# Mutations in a minibinder against a bacterial SRPBCC domain protein

The binder covered a patchwork of loops, strands and helices on its target, a bacterial SRPBCC domain-containing protein. It met this surface mainly through the first and third helices of its 91-residue chain. All structures and binding effects were computed rather than measured.

Target sequence: MSTEITREIFIEASPETVYPYLTEQDKASQWFGTITEMEGRPGGRFRVGAHEDLMVTGEFVETVPNRKVVFTWGGIEGLAGGESTVEITLRATDGGTHLTLRHYDLPNEKAAENFGQGWVVHAFPLLKLVAEGGSTEERCFRRVPTPRNPSGNGQVA

Starting binder sequence: PDSDMELLEELGEEIRDLLIEMLRLLRRNPDGDGDARLRALADEARRKVVEYEEVIRRVEDSDERKERFSYANSYSFFLSMLDFRRQSRRQ

The predicted pose of the binder on its target:
């Protein structure tokens, strides 16, 4: 048991709205990445990645509808950190959901910091966006909007 | 022409190759701290992902854009987990 991280985010949607984004393939793929397999119940497996040889795999260990998921996080064959565990809890609060993520069994503090940044910088903003009714196309605008190209070919029928 | 889709495929392969090489380096030196080669690969991968996203914005089909952004998100997520930053926070 090497290291553990905890990260939190508030989502302006009910736990009943957020929970399917953690357990259903079509919804999870909107924020998590390209999911080729997901069965969001104890013993169910998932695979996420963009190429056959760049896949993260894992298994759901525990699910409590609208409140909690626990799943293992297997790296891409020797992904730094080896196998670890993610626990996500949802708590209903005024105006939405307080989401807490614990990621533990991490091999060292550098891996823990990197995984924590991956969750906070990349994953959480997308999850919040889609759970609150946004679209996946909007995720690419986390950067400052660029002025429109005055000669753009935006009227191609 | 359909060169944007071909470009996305080529960029995707390049990003994959960079991430795989980063994995190979981390297998040999799991700490990764101070590894100039690892950092150089991460910087190049980040530039390729940015280019990948720029190409996606030119794709007219909404469903294709969504699929390609999902790939880009996977790349960014994996990259963030492999790019071991310097641990020094204050010097």
């Amino acid at each position: 048991m090497s290291t553990e991280i905890t990260r939190e985010i508030f989502i302006e949607a009910s736990p009943e709205t957020v929970y399917p984004y953690l357990t259903e393939q079509d919804k999870a793929s909107q924020w998590f990445g390209t999911i080729t397999e997901m069965e969001g119940r104890p013993g169910g497996r998932f695979r996420v990645g963009a190429h056959e040889d760049l896949m993260v795999t894992g298994e759901f260990v525990e699910t409590v509808p609208n409140r909690k998921v626990v799943f293992t996080w297997g790296g891409i064959e020797g992904l730094a950190g080896g196998e670890s565990t993610v626990e996500i809890t949802l708590r209903a609060t005024d105006g939405g959901t307080h989401l807490t993520l614990r990621h533990y069994d991490l091999p060292n503090e550098k891996a823990a910091e990197n995984f924590g940044q991956g969750w906070v910088v990349h994953a959480f903003p997308l999850l919040k966006l889609v759970a609150e009714g946004g679209s996946t196309e909007e995720r690419c605008f986390r950067r400052v909007p660029t002025p429109r190209n005055p000669s753009g070919n935006g009227q191609v029928a | 022409p359909d060169s944007d889709m071909e470009l996305l495929e080529e960029l995707g392969e390049e990003i994959r190759d960079l991430l795989i090489e980063m994995l190979r380096l981390l297998r040999r030196n799991p700490d990764g701290d101070g590894d100039a080669r690892l950092r150089a690969l991460a910087d190049e991968a980040r530039r390729k992902v940015v280019e990948y996203e720029e190409v996606i914005r030119r794709v007219e089909d909404s469903d294709e854009r969504k699929e390609r952004f999902s790939y880009a998100n996977s790349y960014s997520f994996f990259l963030s987990m492999l790019d071991f930053r310097r641990q020094s926070r204050r010097q």

Each variant was made from, and compared with, the best design so far, called the template. Residues belong to the binder unless assigned to the target.

## Leucine 23 to lysine, phenylalanine 77 to methionine, methionine 81 to asparagine

Together, these mutations seemed to help predicted binding greatly, and the variant became the template. In helix 1, Lys23 kept leucine's packing against target Ile76 and Leu79, and its long, amine-tipped chain added a hydrogen bond to the backbone of target Asp53.

In helix 3, Met77 retained target Phe32 and Trp73, exchanging the ring's other partners for target Val48. Asn81 lay against target Val56 instead of Trp73 and Phe115. The binder shifted, perhaps settling better with slimmer side chains, but no single mutation could be credited.

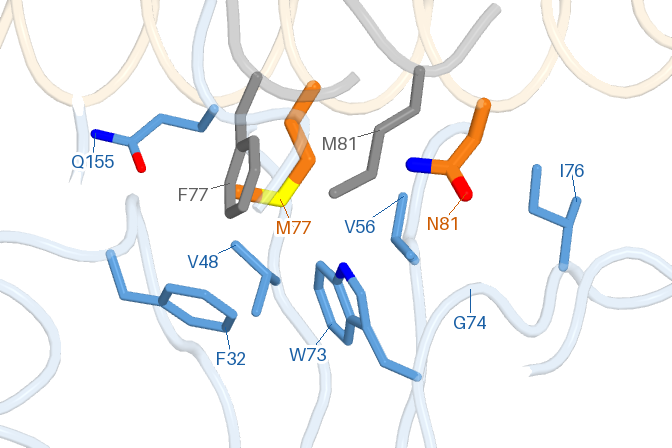
Phenylalanine 77 to methionine and methionine 81 to asparagine near target Phe32, Val48, Val56 and Trp73, with old side chains gray, new ones orange and target residues blue. Only one of the repeated predictions is pictured each time, with dashes for its possible hydrogen bonds; the text counts only contacts that most of the models share.

## Arginine 46 to alanine, phenylalanine 78 to tyrosine, arginine 85 to glutamate

This variant was expected to bind far less avidly than the template. Position 46 made no steady contact with either side chain. Tyr78 kept the ring's partners, target Leu54, Met55, Val56 and Ile76, but brought a hydroxyl to a hydrophobic patch. In helix 3, Arg85 had donated hydrogen bonds to the backbone of target Gly74, Ala80 and Gly81. Glutamate could not, and only touched target Leu79.

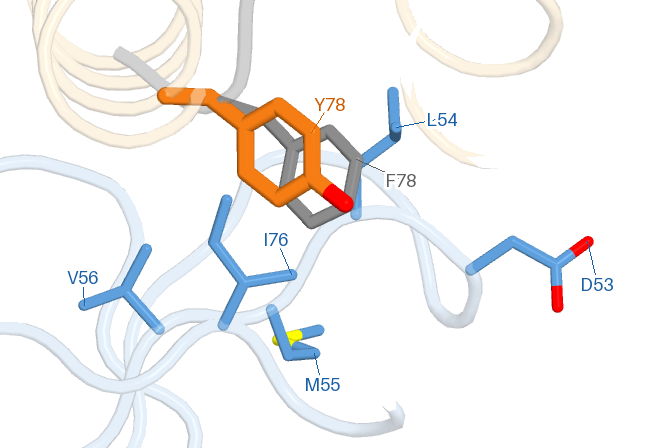
Phenylalanine 78 to tyrosine beside target Leu54, Met55, Val56 and Ile76.

## Arginine 16 to histidine, serine 62 to glycine

Relative to the template, this pair left the modelled interaction about as strong. His16, in helix 1, preserved packing against target His51 and Leu54 and added a hydrogen bond to target Asp53, without evident benefit. Serine and glycine at position 62 both merely grazed target Glu137.

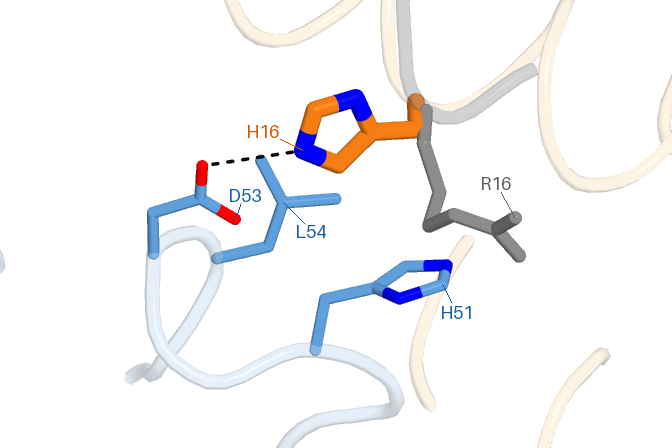
Arginine 16 to histidine beside target His51, Asp53 and Leu54.

## Arginine 57 to tyrosine, serine 74 to glycine, asparagine 81 to serine

Upon these mutations, the complex was predicted to form about as readily as the template's. In a shifted pose, Tyr57 of helix 2 traded a hydrogen bond to the backbone of target Phe141 for packing against target Arg142 and Pro145. Gly74, in helix 3, gave up serine's hydrogen bonds to target Thr34, and Ser81 moved from target Val56 to Ile76. New hydrogen bonds elsewhere may have offset the losses.

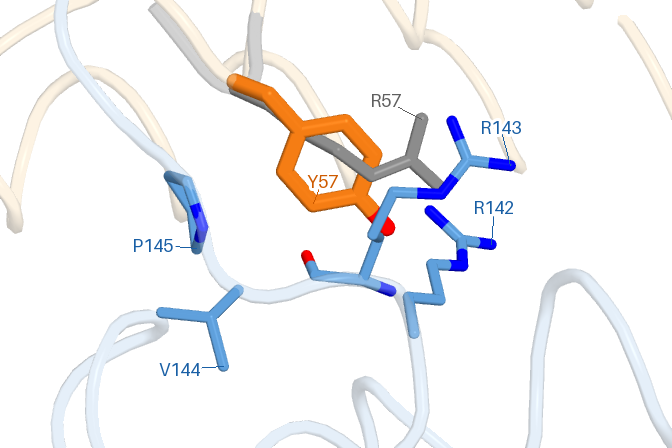
Arginine 57 to tyrosine near target Arg142 and Pro145, with the old binder laid onto the new pose.

## Leucine 26 to methionine, valine 49 to glutamine, serine 76 to asparagine

With these mutations in place, predicted binding was about the same as for the template. Met26, in helix 1, loosened the contact with target Leu79, position 49 stayed off the interface, and Asn76 only brushed target His122. The salt bridge from Arg65 to target Glu137 disappeared, suggesting that it was dispensable.

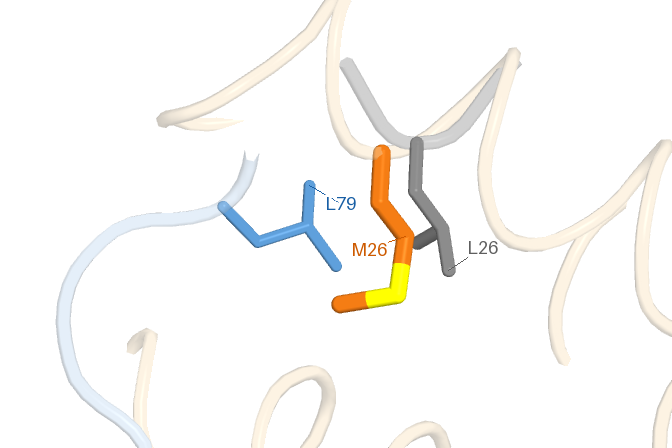
Leucine 26 to methionine beside target Leu79.

## Arginine 65 to tyrosine, phenylalanine 78 to leucine

This pair was predicted to leave the binder far less able to bind, and the pose changed. Tyr65, in helix 3, lost arginine's contacts with target Glu137 and Phe141. Leu78 reached target Val56 and Ile76 but no longer Leu54 or Met55. Since the salt bridge had already seemed expendable, incomplete coverage of the hydrophobic patch was the likelier cause.

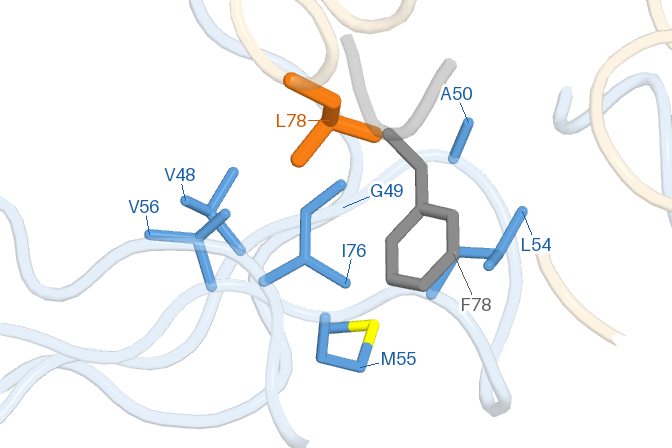
Phenylalanine 78 to leucine among target Leu54, Met55, Val56 and Ile76.

## Asparagine 73 to leucine, phenylalanine 78 to glutamate

These mutations seemed to hurt predicted binding severely, and the binder could not be placed reliably. Asn73, in helix 3, had only skimmed target His122, whereas Phe78 had covered the hydrophobic patch. Burying a carboxylate there would probably be costly, although Leu73 may also have contributed.

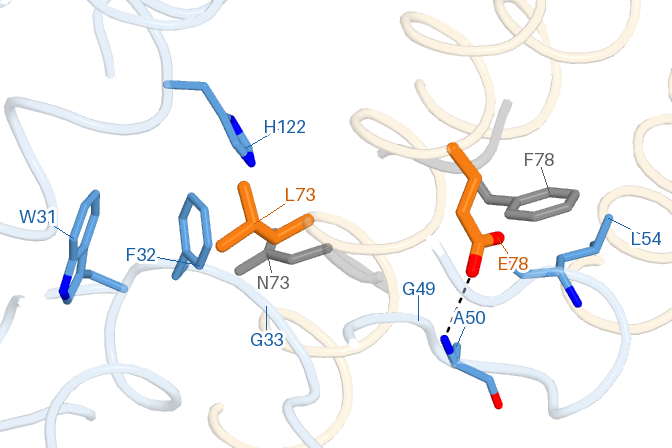
Phenylalanine 78 to glutamate and asparagine 73 to leucine near target Phe32, Leu54 and His122.

## Arginine 16 to phenylalanine, leucine 26 to methionine, asparagine 73 to serine

This variant was expected to bind much less avidly than the template, and again no dependable pose emerged. Met26 had been tolerated earlier, which pointed toward Phe16, a bulky ring where arginine had met target His51 and Leu54, or toward the loss of Asn73. The template's contacts did not explain so large an effect.

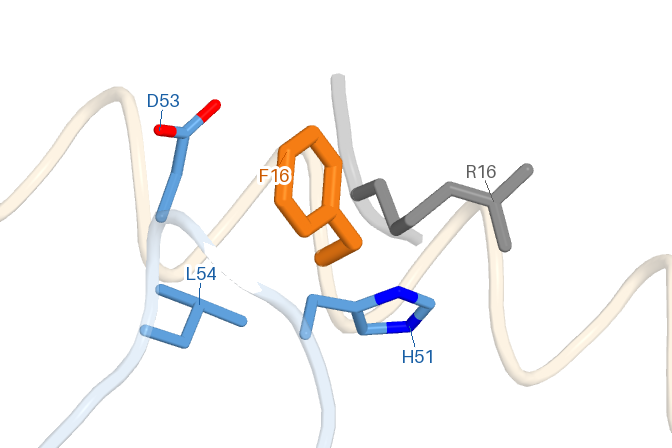
Arginine 16 to phenylalanine beside target His51, Asp53 and Leu54.

## Leucine 82 to tyrosine, phenylalanine 84 to tryptophan, arginine 85 to leucine

Relative to the template, these helix 3 mutations weakened the modelled interaction. The binder shifted, and Tyr82 gained a hydrogen bond to the backbone of target Glu77. The larger Trp84 left target Gly82, Pro107 and Ala111 for Lys110 and Asn114. Leu85 made no steady contact, and the new interactions apparently failed to replace arginine's hold on the target's glycine-rich loop.

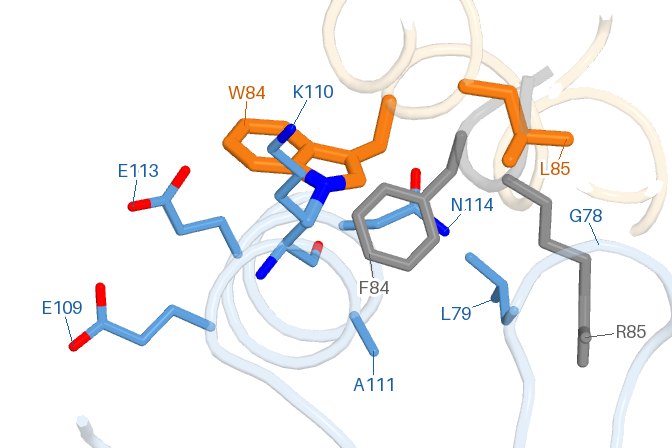
Phenylalanine 84 to tryptophan and arginine 85 to leucine near target Leu79, Lys110 and Asn114, with the old binder laid onto the new pose.

## Arginine 46 to valine, serine 74 to valine

Upon these mutations, the complex was predicted to form far less readily. Position 46 again made no steady contact. Val74 packed against target Gly33, Gly49 and Ala50 without bonding to target Thr34, and the pose shifted. Because glycine had been tolerated without those bonds, added bulk was the more plausible problem.

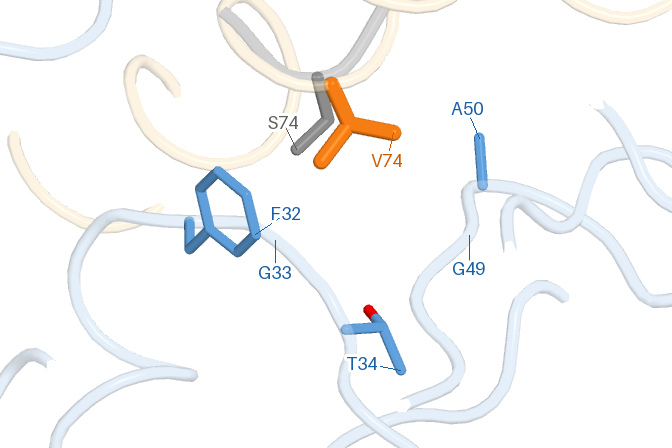
Serine 74 to valine near target Gly33, Thr34, Gly49 and Ala50, with the old binder laid onto the new pose.

## Arginine 27 to glutamate, serine 74 to threonine, arginine 85 to glutamine

With these mutations in place, predicted binding was weaker than for the template. Glu27, in helix 1, touched target Leu79 but lost arginine's hydrogen bond to the backbone of target Gly78. The shorter Gln85 likewise packed against that loop without bonding to it. Thr74 kept a hydrogen bond to the backbone of target Thr34, though its extra methyl group may have encouraged the accompanying shift in pose.

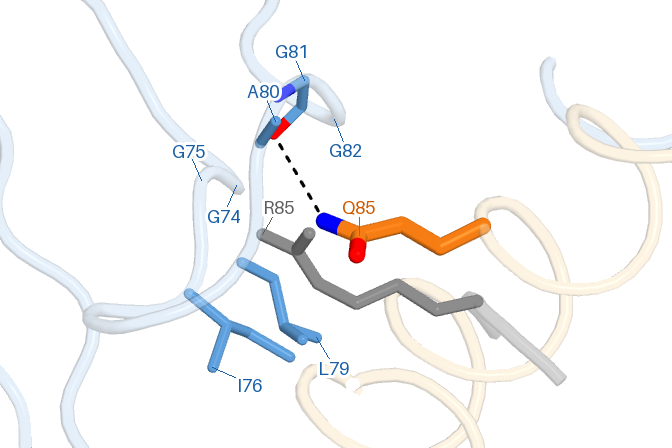
Arginine 85 to glutamine beside the target segment from Gly74 to Gly82.

## Tyrosine 75 to arginine, serine 80 to asparagine

This helix 3 pair was predicted to leave the binder much less able to bind. Tyr75 had rested on target Ala50, whereas Arg75 scarcely reached target Asn114. Position 80 moved from target Val156 to Gly33 and Gly49, and Ser70 lost its hydrogen bonds to target Thr34. Either mutation could have displaced the helix.

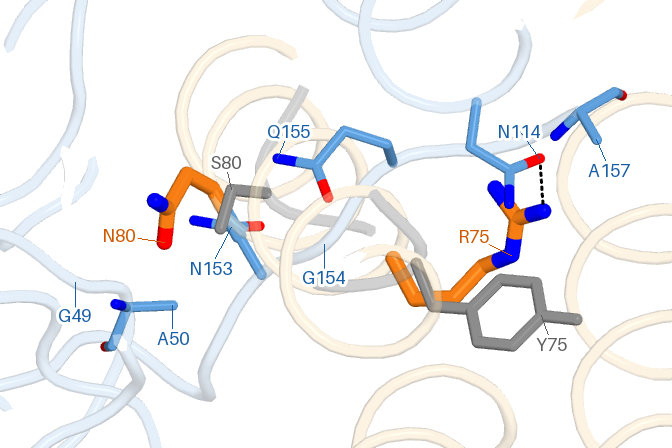
Serine 80 to asparagine and tyrosine 75 to arginine near target Gly49, Ala50 and Asn114, with the old binder laid onto the new pose.

## Glutamate 53 to glutamine, serine 74 to leucine, serine 80 to isoleucine

These mutations seemed to hurt predicted binding greatly. In a shifted pose, Gln53 of helix 2 replaced a salt bridge to target Arg143 with a hydrogen bond to target His122, and Ile80 met target Asn114 and Phe115. Leu74 packed against target Val48, Gly49 and Ala50 but lost the bonds to target Thr34, again suggesting that this site favored a small residue.

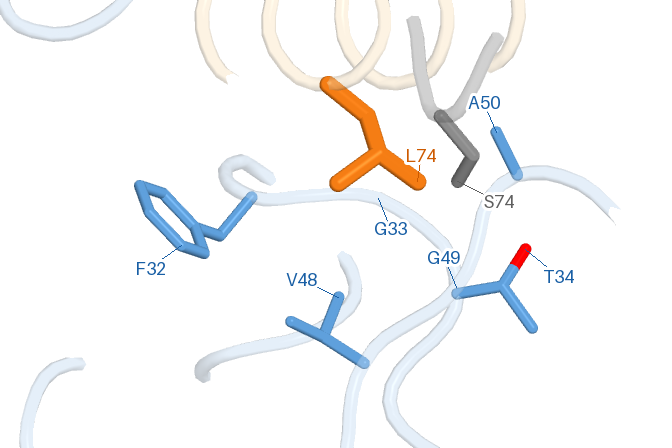
Serine 74 to leucine near target Thr34, Val48, Gly49 and Ala50.

## Arginine 16 to methionine, leucine 26 to phenylalanine

This variant was expected to bind about as avidly as the template. Met16 packed against target His51 and Leu54 as arginine had, so a positive charge appeared unnecessary there. Phe26 preserved the hydrophobic contact with target Leu79.

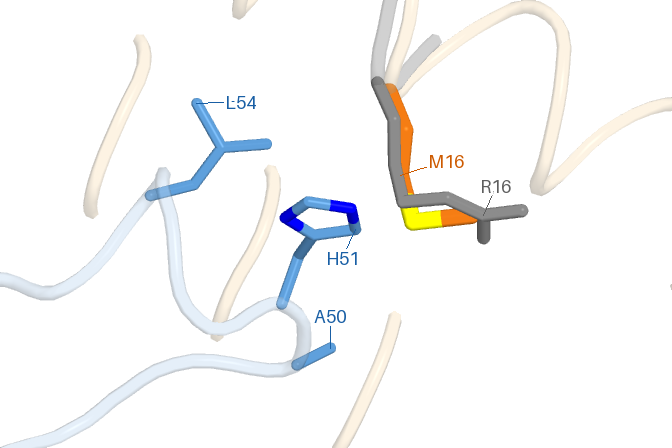
Arginine 16 to methionine beside target Ala50, His51 and Leu54.

## Valine 49 to isoleucine, phenylalanine 84 to leucine

Relative to the template, this pair strengthened the modelled interaction, and the variant became the new template. Position 49, in helix 2, still made no steady contact. Leu84 kept target Gly82, Pro107 and Ala111 and also reached target Phe115. A better fit of the compact side chain was the likely explanation, although the mutations were not tested separately.

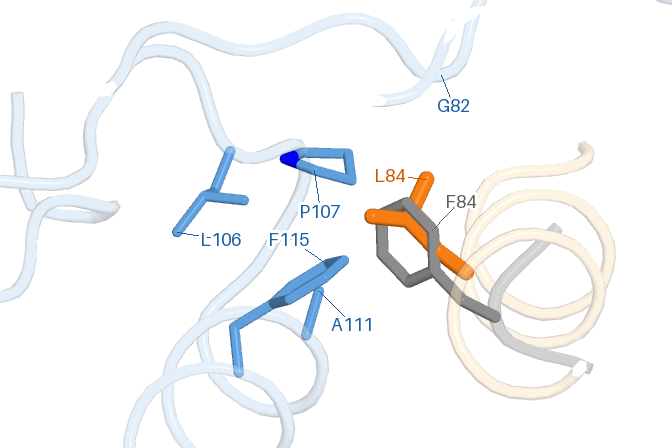
Phenylalanine 84 to leucine among target Gly82, Pro107, Ala111 and Phe115.

## The final design and the target's preferences

The best design carried Lys23, Ile49, Met77, Asn81 and Leu84. Its interface was modelled with confidence, and it was predicted to bind far better than the starting design.

Final binder sequence: PDSDMELLEELGEEIRDLLIEMKRLLRRNPDGDGDARLRALADEARRKIVEYEEVIRRVEDSDERKERFSYANSYSMFLSNLDLRRQSRRQ

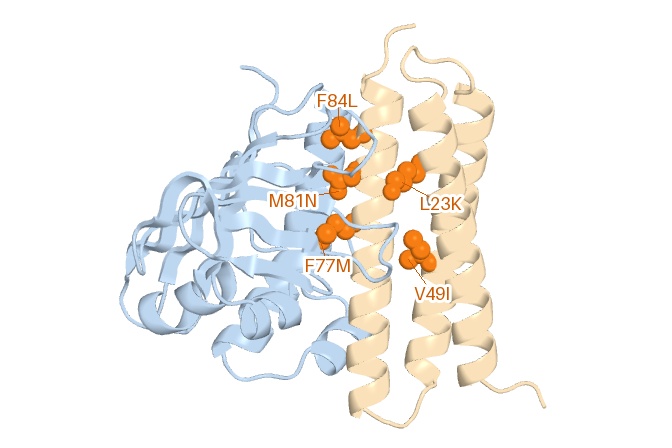
The final complex, with the target pale blue, the binder pale orange and side chains that differ from the start as orange spheres.

Although mutations were always tested in groups, the predictions favored an interface carried by helix 3. Phenylalanine at 78 covered the target's hydrophobic patch of Leu54, Met55, Val56 and Ile76, while arginine at 85 bonded to the backbone of its glycine-rich loop. Position 74 suited serine or glycine beside target Thr34, and position 84 suited leucine against target Pro107 and Phe115. Methionine at 77 and a small polar residue at 81 were favored together with lysine at 23. In helix 1, position 16 accepted histidine or methionine, and position 26 accepted varied hydrophobic side chains.

The predictions argued against replacing Phe78 or Arg85 and against enlarging Ser74. More tentatively, they disfavored changing Asn73, Tyr75 or Ser80, or introducing phenylalanine at 16 or tryptophan at 84.